Mutating a nanobody against a Poribacteria DUF3368 protein

The target is a DUF3368 domain-containing protein from a Poribacteria bacterium. The nanobody's site on it spans several strands, the end of a helix and the neighboring loops.

Target sequence: MLNTTNKVADTNKLIAVADASFVIGISLCQQWDTLKVLVETLIIADKVWEEVVEEGEGRPGEKELRQATFVERHTVSNTSAVTMLMATLDKGEAETLVLATELGVTNVFIDDLRGRKVAQSLGLPAVGIAGFLLFAKKKGKIKAVRPFLLQLQQKGFRLSGRLIDAVLEEASETL

Starting nanobody: EVQLVESGGGVVQPGGSLRLSCVASRITVSRNSMAWYRQTPGNQRDWLATIYVNGATGYADSVKGRFTVSRDNAKNTVYLQMNSLRPEDTALYYCRDANYDYWGQGTLVTVSS

In silico complex, binder last:
């Protein structure tokens, strides 16, 4: 088997399912264009749309999500699985994870630590916004992660100090 | 060593139809989201359609209503049915695993006017 050219150019764009906190965070740090460049299709469950668009009129993420051509809205079929996950997670997170499983989409953008741990137990690679920013730096789409983490904190987005420290260390931006 | 082999490209008149095939090996099309892309010289690859594990589909606006993605799990094959073809559909067509950076070699579609 010759395998030299199943790859034409480094144009890898992700397909991912995201929760509301991630969408809001990208809007808060003004990195929606970076998301568009790196993500081919961003999939949003119904509860996430409700939280960001219907309940979030005038707030971060609402206009971006309404106007985005790369966003797909999908409805979860397995409502029993959502109910079971809601023992630990909020409904938006539960729908996000169930939908990822149903669609066979392995990339999950989810900020809550519990949500990320549940995603890992389902075999789904999961990152929050800090991990996405690190990925964006690695792909050369932003120069540094630290300024965006500071913006997020200044605007009230909750990031654990341990996560920030780990991301900055991996980005070689400690100081 | 995932391998994706596209076929079914060719020359067709405007308004015509073609069906592209993507035969996969070492990846199961029923358990992975699969997508179609196309590329013209000097341009980025454009996403066209995705078929998800549960059978749901998504399409780019430029091809909605004209193109249909489907699969045959027994043949481990993904299809792109292209109807009402236009000269601007002339391109090299690729299939891809949606979650991983695995691409085929492409099949050329020429819509002659």
């Amino acid at each position: 088997m010759l395998n030299t050219t199943n790859k034409v150019a480094d144009t890898n764009k992700l397909i991912a399912v995201a929760d509301a906190s991630f969408v809001i965070g990208i809007s808060l740090c003004q990195q929606w264009d970076t998301l568009k460049v790196l993500v081919e299709t961003l999939i949003i469950a119904d509860k996430v749309w409700e939280e960001v668009v219907e309940e979030g009129e005038g707030r971060p993420g609402e206009k971006e999500l309404r106007q985005a051509t790369f966003v797909e809205r999908h409805t979860v079929s397995n409502t029993s699985a959502v109910t079971m996950l809601m023992a630990t997670l909020d409904k938006g997170e539960a729908e996000t994870l169930v939908l990822a499983t149903e669609l066979g989409v392995t990339n999950v953008f989810i900020d809550d630590l519990r949500g990320r741990k549940v995603a890992q137990s389902l075999g789904l690679p999961a990152v929050g916004i800090a991990g996405f920013l690190l990925f964006a730096k690695k792909k050369g789409k932003i120069k540094a992660v630290r300024p965006f983490l500071l913006q997020l904190q200044q605007k009230g987005f909750r990031l654990s100090g341990r996560l920030i420290d780990a991301v900055l260390e991996e980005a070689s931006e400690t100081l | 060593e995932v391998q994706l082999v596209e076929s079914g490209g060719g020359v067709v008149q405007p308004g015509g139809s073609l069906r592209l095939s993507c035969v996969a090996s070492r990846i199961t099309v029923s358990r992975n989201s699969m997508a179609w892309y196309r590329q013209t010289p000097g341009n980025q690859r454009d996403w066209l359609a995705t078929i998800y594990v549960n059978g749901a589909t998504g399409y780019a606006d430029s091809v909605k209503g004209r193109f249909t993605v489907s699969r045959d799990n027994a043949k481990n094959t993904v299809y792109l049915q292209m109807n009402s073809l236009r000269p601007e559909d002339t391109a090299l067509y690729y299939c891809r695993d949606a979650n991983y950076d695995y691409w085929g070699q492409g099949t050329l579609v020429t819509v002659s006017s």

All structures and binding changes here are computational predictions, not experimental observations. Residues are numbered sequentially along each chain, without an antibody numbering scheme.

At the start, binder Y52 lies against target I43, E72, H74, L103 and V105. Binder S33, V53, N54 and N99 hydrogen-bond along the target backbone from E102 to T106, while framework Y37 and W47 meet target E40. Each variant is made from, and compared with, the baseline, meaning the best design so far.

1. Q: What do A56K in CDR2 and D101G in CDR3 do to the starting design? A: Predicted binding is much weaker. Binder A56 only grazes target H74 and L103, whereas D101 rests against target K7 and N12 and hydrogen-bonds to N12. Glycine removes that side chain, but the variant has no reliable pose, and neither mutation can be blamed separately.

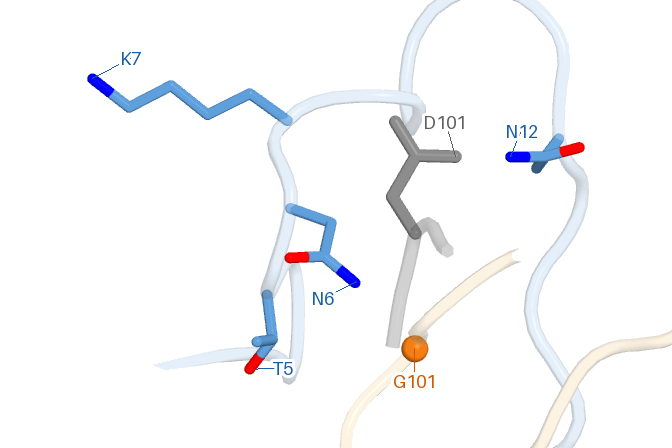
D101G near target T5, N6, K7 and N12, with the old side chain gray, the new one orange and target residues blue. Here and below, any dashes link polar atoms that lie close in one sampled model; some don't hold up in repeat predictions, and the text doesn't count them.

2. Q: How does D101S fare alone? A: It is expected to reduce affinity sharply. Serine is shorter than aspartate and uncharged, so it may give up contacts with target K7 and N12 that matter in the starting design. No dependable pose is available to confirm this.

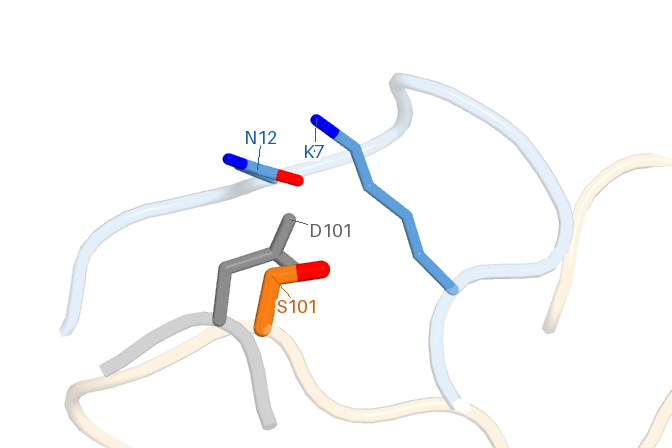
D101S laid onto the baseline pose, beside target K7 and N12.

3. Q: What is the effect of T50I in CDR2? A: This mutation is predicted to be very harmful. Binder T50 makes only glancing contact with target I15. Isoleucine might seem a good partner for that nonpolar residue, but the variant cannot be placed with confidence. Added bulk or the lost hydroxyl could be responsible.

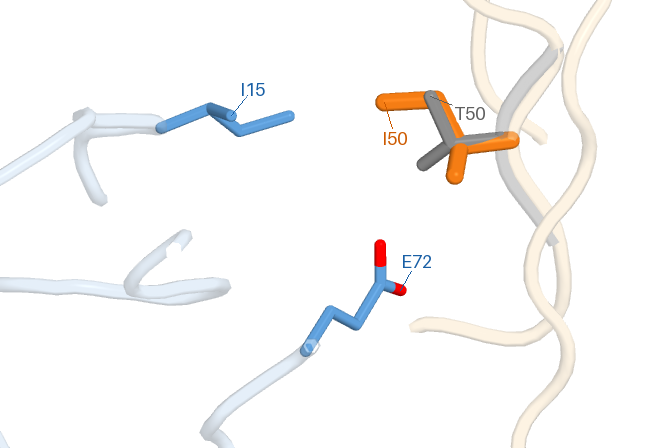
T50I laid onto the baseline pose, with target I15 and E72.

4. Q: What happens with G58L in CDR2? A: Predicted binding is far weaker. Binder G58 just reaches target E72, and the leucine variant has no trustworthy pose. A large nonpolar side chain is plausibly a poor neighbor for a carboxylate, to which it can offer no hydrogen bond.

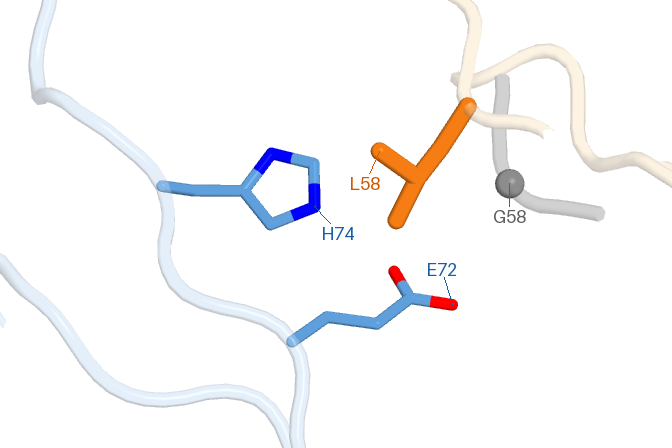
G58L beside target E72 and H74.

5. Q: What comes of combining A56K, G58T, Y100E and D101G? A: The combination is expected to enhance affinity greatly, and it becomes the baseline. Binder T58 now sits against target E72 and hydrogen-bonds to it, while K56 bonds to the backbone of target T75. In CDR3, E100 loses the tyrosine's faint contact with target T106, and G101 only brushes target N6 and N12. Since A56K and D101G also make up variant 1, the difference lies with G58T, Y100E or both. The new bond to E72 makes threonine the likelier contributor, though it is not tested alone.

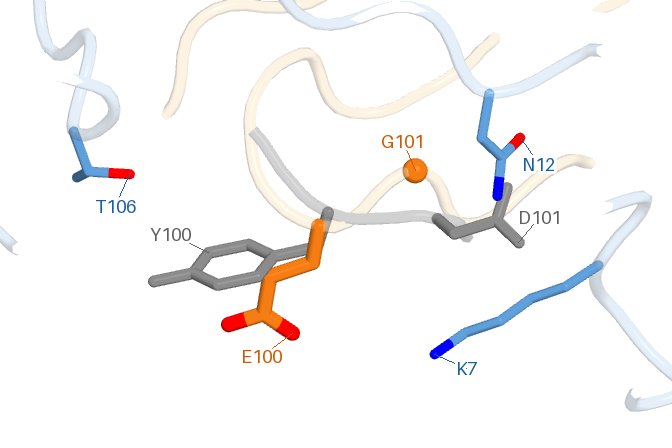
D101G and Y100E with target K7, N12 and T106.

6. Q: How does the design respond to N32T in CDR1 and E100R in CDR3? A: Predicted binding is stronger, and both mutations are carried forward. Binder T32 gains a light contact with target G104, while position 100 has no lasting target contact before or after its charge is reversed. The pose shifts, leaving binder K56 against target H74. The contacts of the mutated residues do not explain the gain.

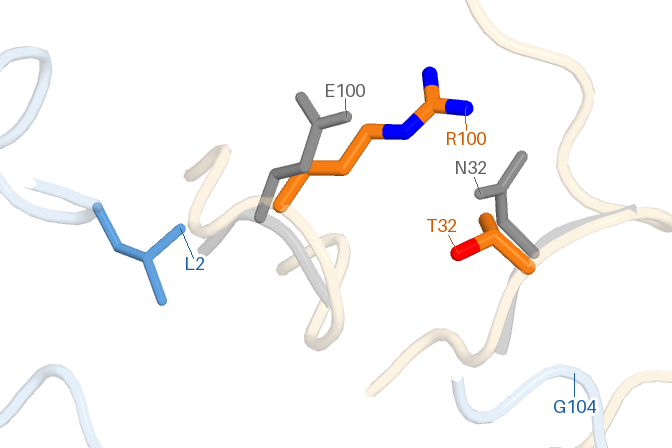
E100R and N32T with target L2 and G104.

7. Q: What do A98I and N99A do in CDR3? A: They are expected to reduce affinity greatly. In the baseline, binder A98 rests on target I15, and N99 lies along target V105 and T106, hydrogen-bonding to the G104 and T106 backbone and the T106 side chain. The variant adopts a different pose, with I98 on target L103 and A99 against target G104, its backbone bonded to target N6. Losing the asparagine amide is a likely cost, although crowding at position 98 may contribute.

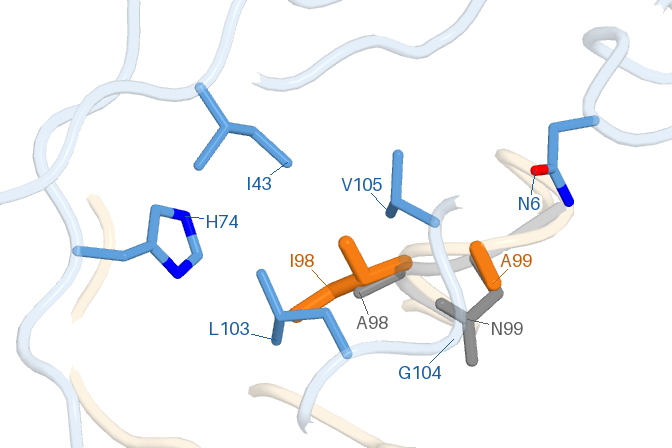
N99A and A98I, with the old binder laid onto the new pose, near target N6, L103, G104 and V105.

8. Q: What is the result of S33D, Y52K, T58I and R96E together? A: The set is predicted to be very harmful, and no reliable pose emerges. Each replaced binder residue makes hydrogen bonds: S33 to the backbone of target L103 and G104, Y52 and T58 to target E72, and R96 to the backbone of target K13. Acidic side chains pair poorly with backbone carbonyls, isoleucine has no hydroxyl, and lysine lacks tyrosine's flat ring. Any of these could matter.

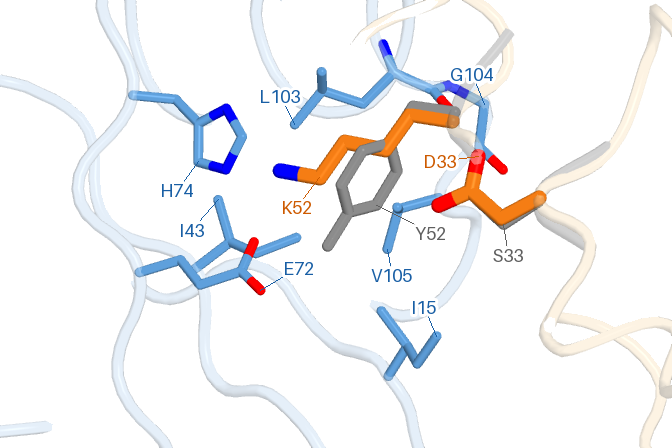
Y52K and S33D laid onto the baseline pose, near target I43, E72, H74, L103 and G104.

9. Q: How do N54Y and K56H in CDR2 fare? A: Predicted binding is much weaker. In the baseline, binder N54 skims target E102 and L103, and K56 leans on target H74. Rings may fit this part of the loop badly, but with the pose uncertain, the contacts give no firm explanation.

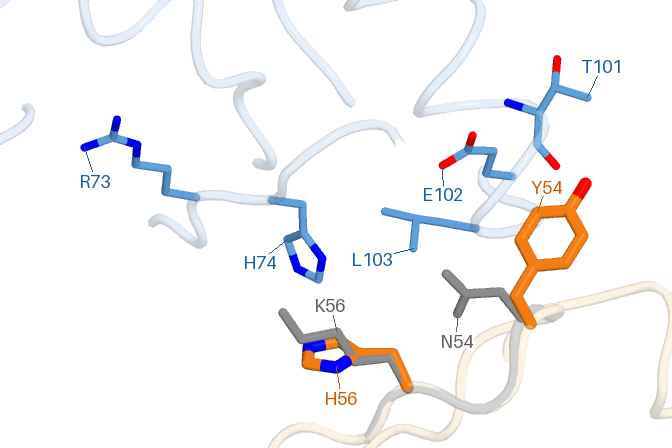
N54Y and K56H laid onto the baseline pose, near target H74, E102 and L103.

10. Q: What does T28S in CDR1 do? A: It is predicted to be harmless, with binding about the same, and the baseline keeps T28. Neither threonine nor serine holds a contact with the target here, which probably explains why removing a methyl group matters so little.

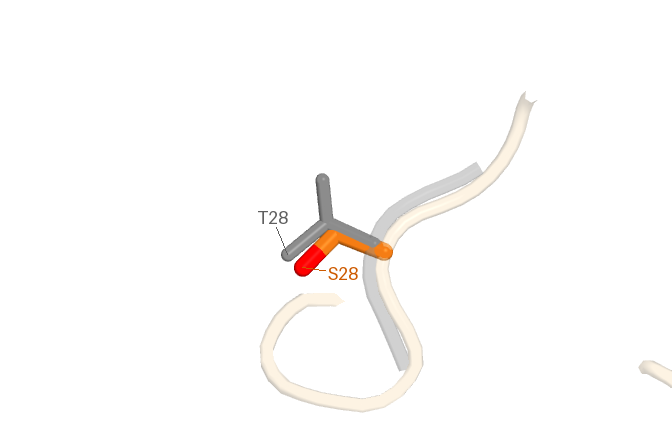
T28S, with no target residue close enough to be drawn.

11. Q: What follows from S33M, Y52R, T58K and A98W? A: Together they are expected to reduce affinity severely. Small binder residues that sit against the target all become large: S33 at the L103 and G104 backbone, T58 at E72 and A98 at I15. The Y52 ring also gives way to a charged group beside largely nonpolar target residues. Crowding and lost packing are reasonable guesses, as the variant has no dependable pose.

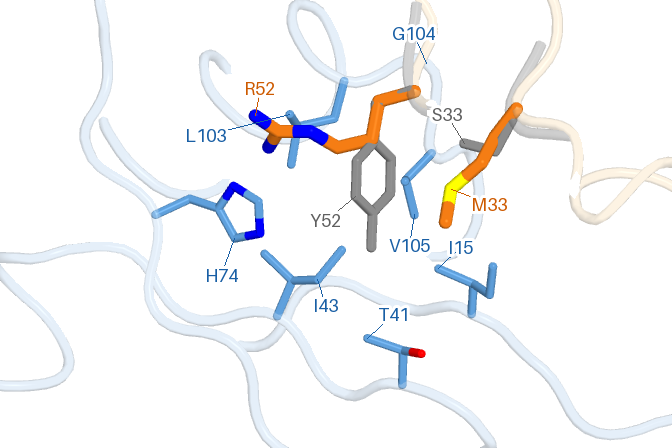
Y52R and S33M laid onto the baseline pose, near target I15, I43, H74, L103 and G104.

12. Q: What about S33A, Y52F, K56G and N99R? A: Predicted binding is far weaker, and the pose is uncertain. The binder loses the hydroxyls of S33 and Y52, the K56 side chain that meets target H74, and the N99 amide that bonds to target G104 and T106. This variant cannot show which losses are costly.

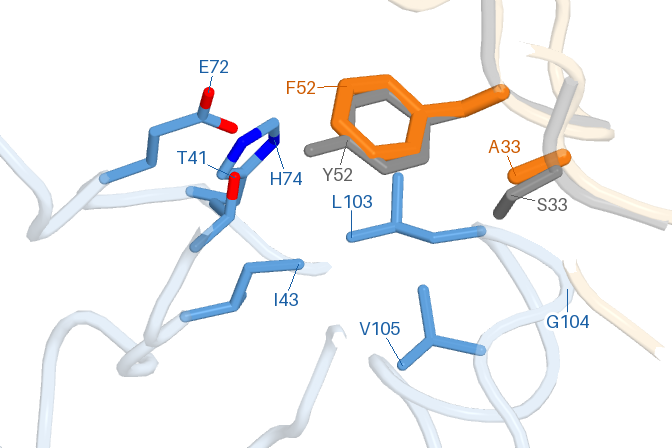
Y52F and S33A laid onto the baseline pose, near target I43, E72, H74, L103 and G104.

13. Q: How do Y52F and V53A in CDR2 affect the design? A: They are predicted to be very harmful. Binder F52 still lies against target I43, H74, L103 and V105, but cannot hydrogen-bond to E72. A53 keeps the backbone bond to target L103 while losing valine's packing against L103 and G104. The pose shifts, binder Y37 loses its hold on target E40, and the S33 side chain loses its bond to target G104. Small deletions can evidently unsettle other parts of the interface.

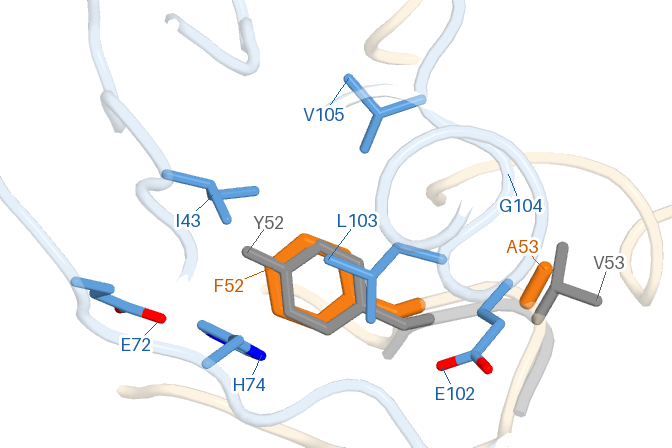
Y52F and V53A with target I43, E72, H74, L103, G104 and V105.

14. Q: What happens with N54S, N99S, G101N and Y102F? A: The set is expected to reduce affinity greatly, and it yields no reliable pose. Binder N54 and G101 touch the target only lightly, and Y102 has no persistent contact. Suspicion therefore falls on N99S, since serine may be too short to reproduce all of asparagine's contacts with target G104 to T106, but its effect is not isolated.

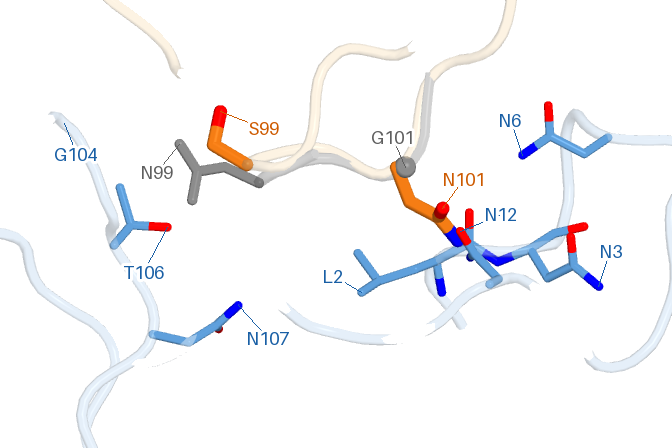
N99S and G101N laid onto the baseline pose, near target N6, N12, G104, T106 and N107.

15. Q: What does S33A do by itself? A: It is predicted to be helpful, and it joins the baseline. Binder A33 gives up serine's side-chain bonds to the backbone of target L103 and G104 but keeps the backbone-to-backbone bond with G104. The contacts alone do not explain the gain. Possibly the hydroxyl's bonds fail to repay the cost of stripping away its water.

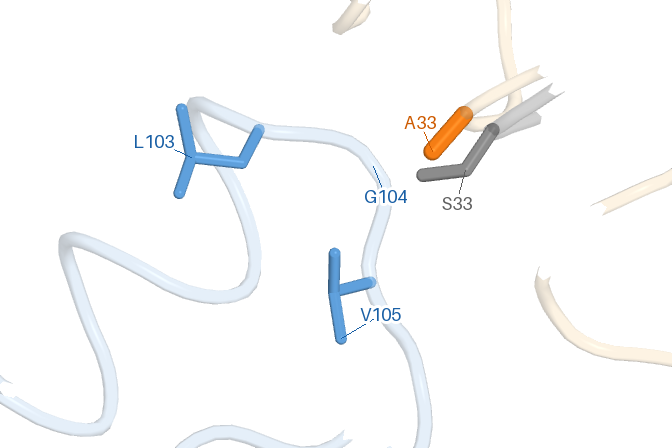
S33A beside target L103, G104 and V105.

16. Q: How does the combination of A33S, N99S, R100I and G101S fare? A: Predicted binding is much weaker. Binder S99 keeps the bonds to the backbone of target G104 and T106, and its own backbone bonds to target N107, but it loses V105 packing and the bond to the T106 side chain. Positions 100 and 101 remain marginal. Elsewhere, binder W103 gains contact with target N12, while Y37 loses its bond to target E40 and Y52 leaves target I15. Undoing S33A and shortening N99 may both contribute.

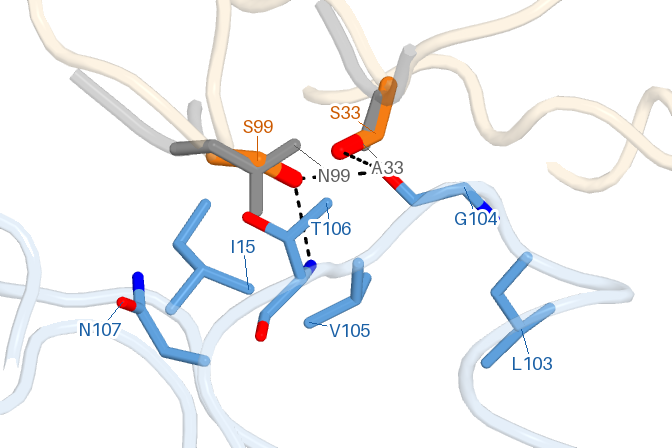
N99S and A33S with target I15 and L103 to N107.

17. Q: What is the effect of Y52F with R100K? A: The pair is expected to reduce affinity. Binder F52 retains the ring's contacts with target I15, I43, H74, L103 and V105 but loses the hydrogen bond to E72. Position 100 stays positive and only grazes target T4 either way, so the missing hydroxyl is the more probable cause.

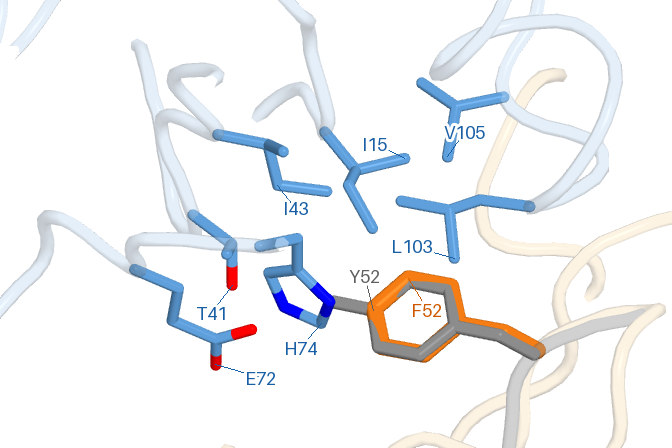
Y52F among target I15, I43, E72, H74, L103 and V105.

The best design overall is variant 15, which carries N32T, S33A, A56K, G58T, Y100R and D101G relative to the start. Its predicted binding is much stronger than the starting nanobody's, and its interface is modelled with confidence.

Final nanobody: EVQLVESGGGVVQPGGSLRLSCVASRITVSRTAMAWYRQTPGNQRDWLATIYVNGKTTYADSVKGRFTVSRDNAKNTVYLQMNSLRPEDTALYYCRDANRGYWGQGTLVTVSS

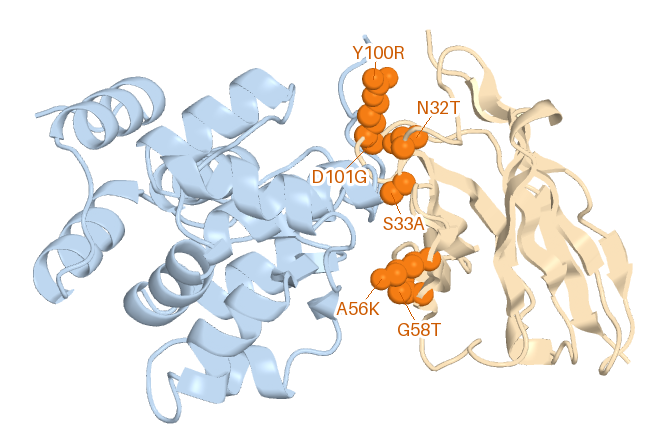
The final complex, with the target pale blue, the binder pale orange and side chains that differ from the start as orange spheres.

For this target, the predictions favor a binder that follows the exposed backbone from E102 to T106. Binder A33, V53 and N54 bond to it through their own backbones, V53 adds nonpolar packing, and N99 supplies an amide that reaches target G104 and T106. Alanine is preferred to serine at position 33.

On the target's strands, the predictions favor tyrosine at binder position 52, with its ring on the mostly nonpolar patch and its hydroxyl at target E72. A small polar threonine at 58 also engages E72, and alanine at 98 fits against target I15. Binder Y37 and W47 at target E40, R96 at the target K13 backbone and W103 at target N12 complete the interface.

The predictions argue against isoleucine at binder position 50, leucine at 58 and, at least in the starting design, serine at 101. They also disfavor replacing Y52 or N99, trimming V53, or putting bulky or charged residues at 33, 58 and 98, although that evidence comes from mutations made in combination.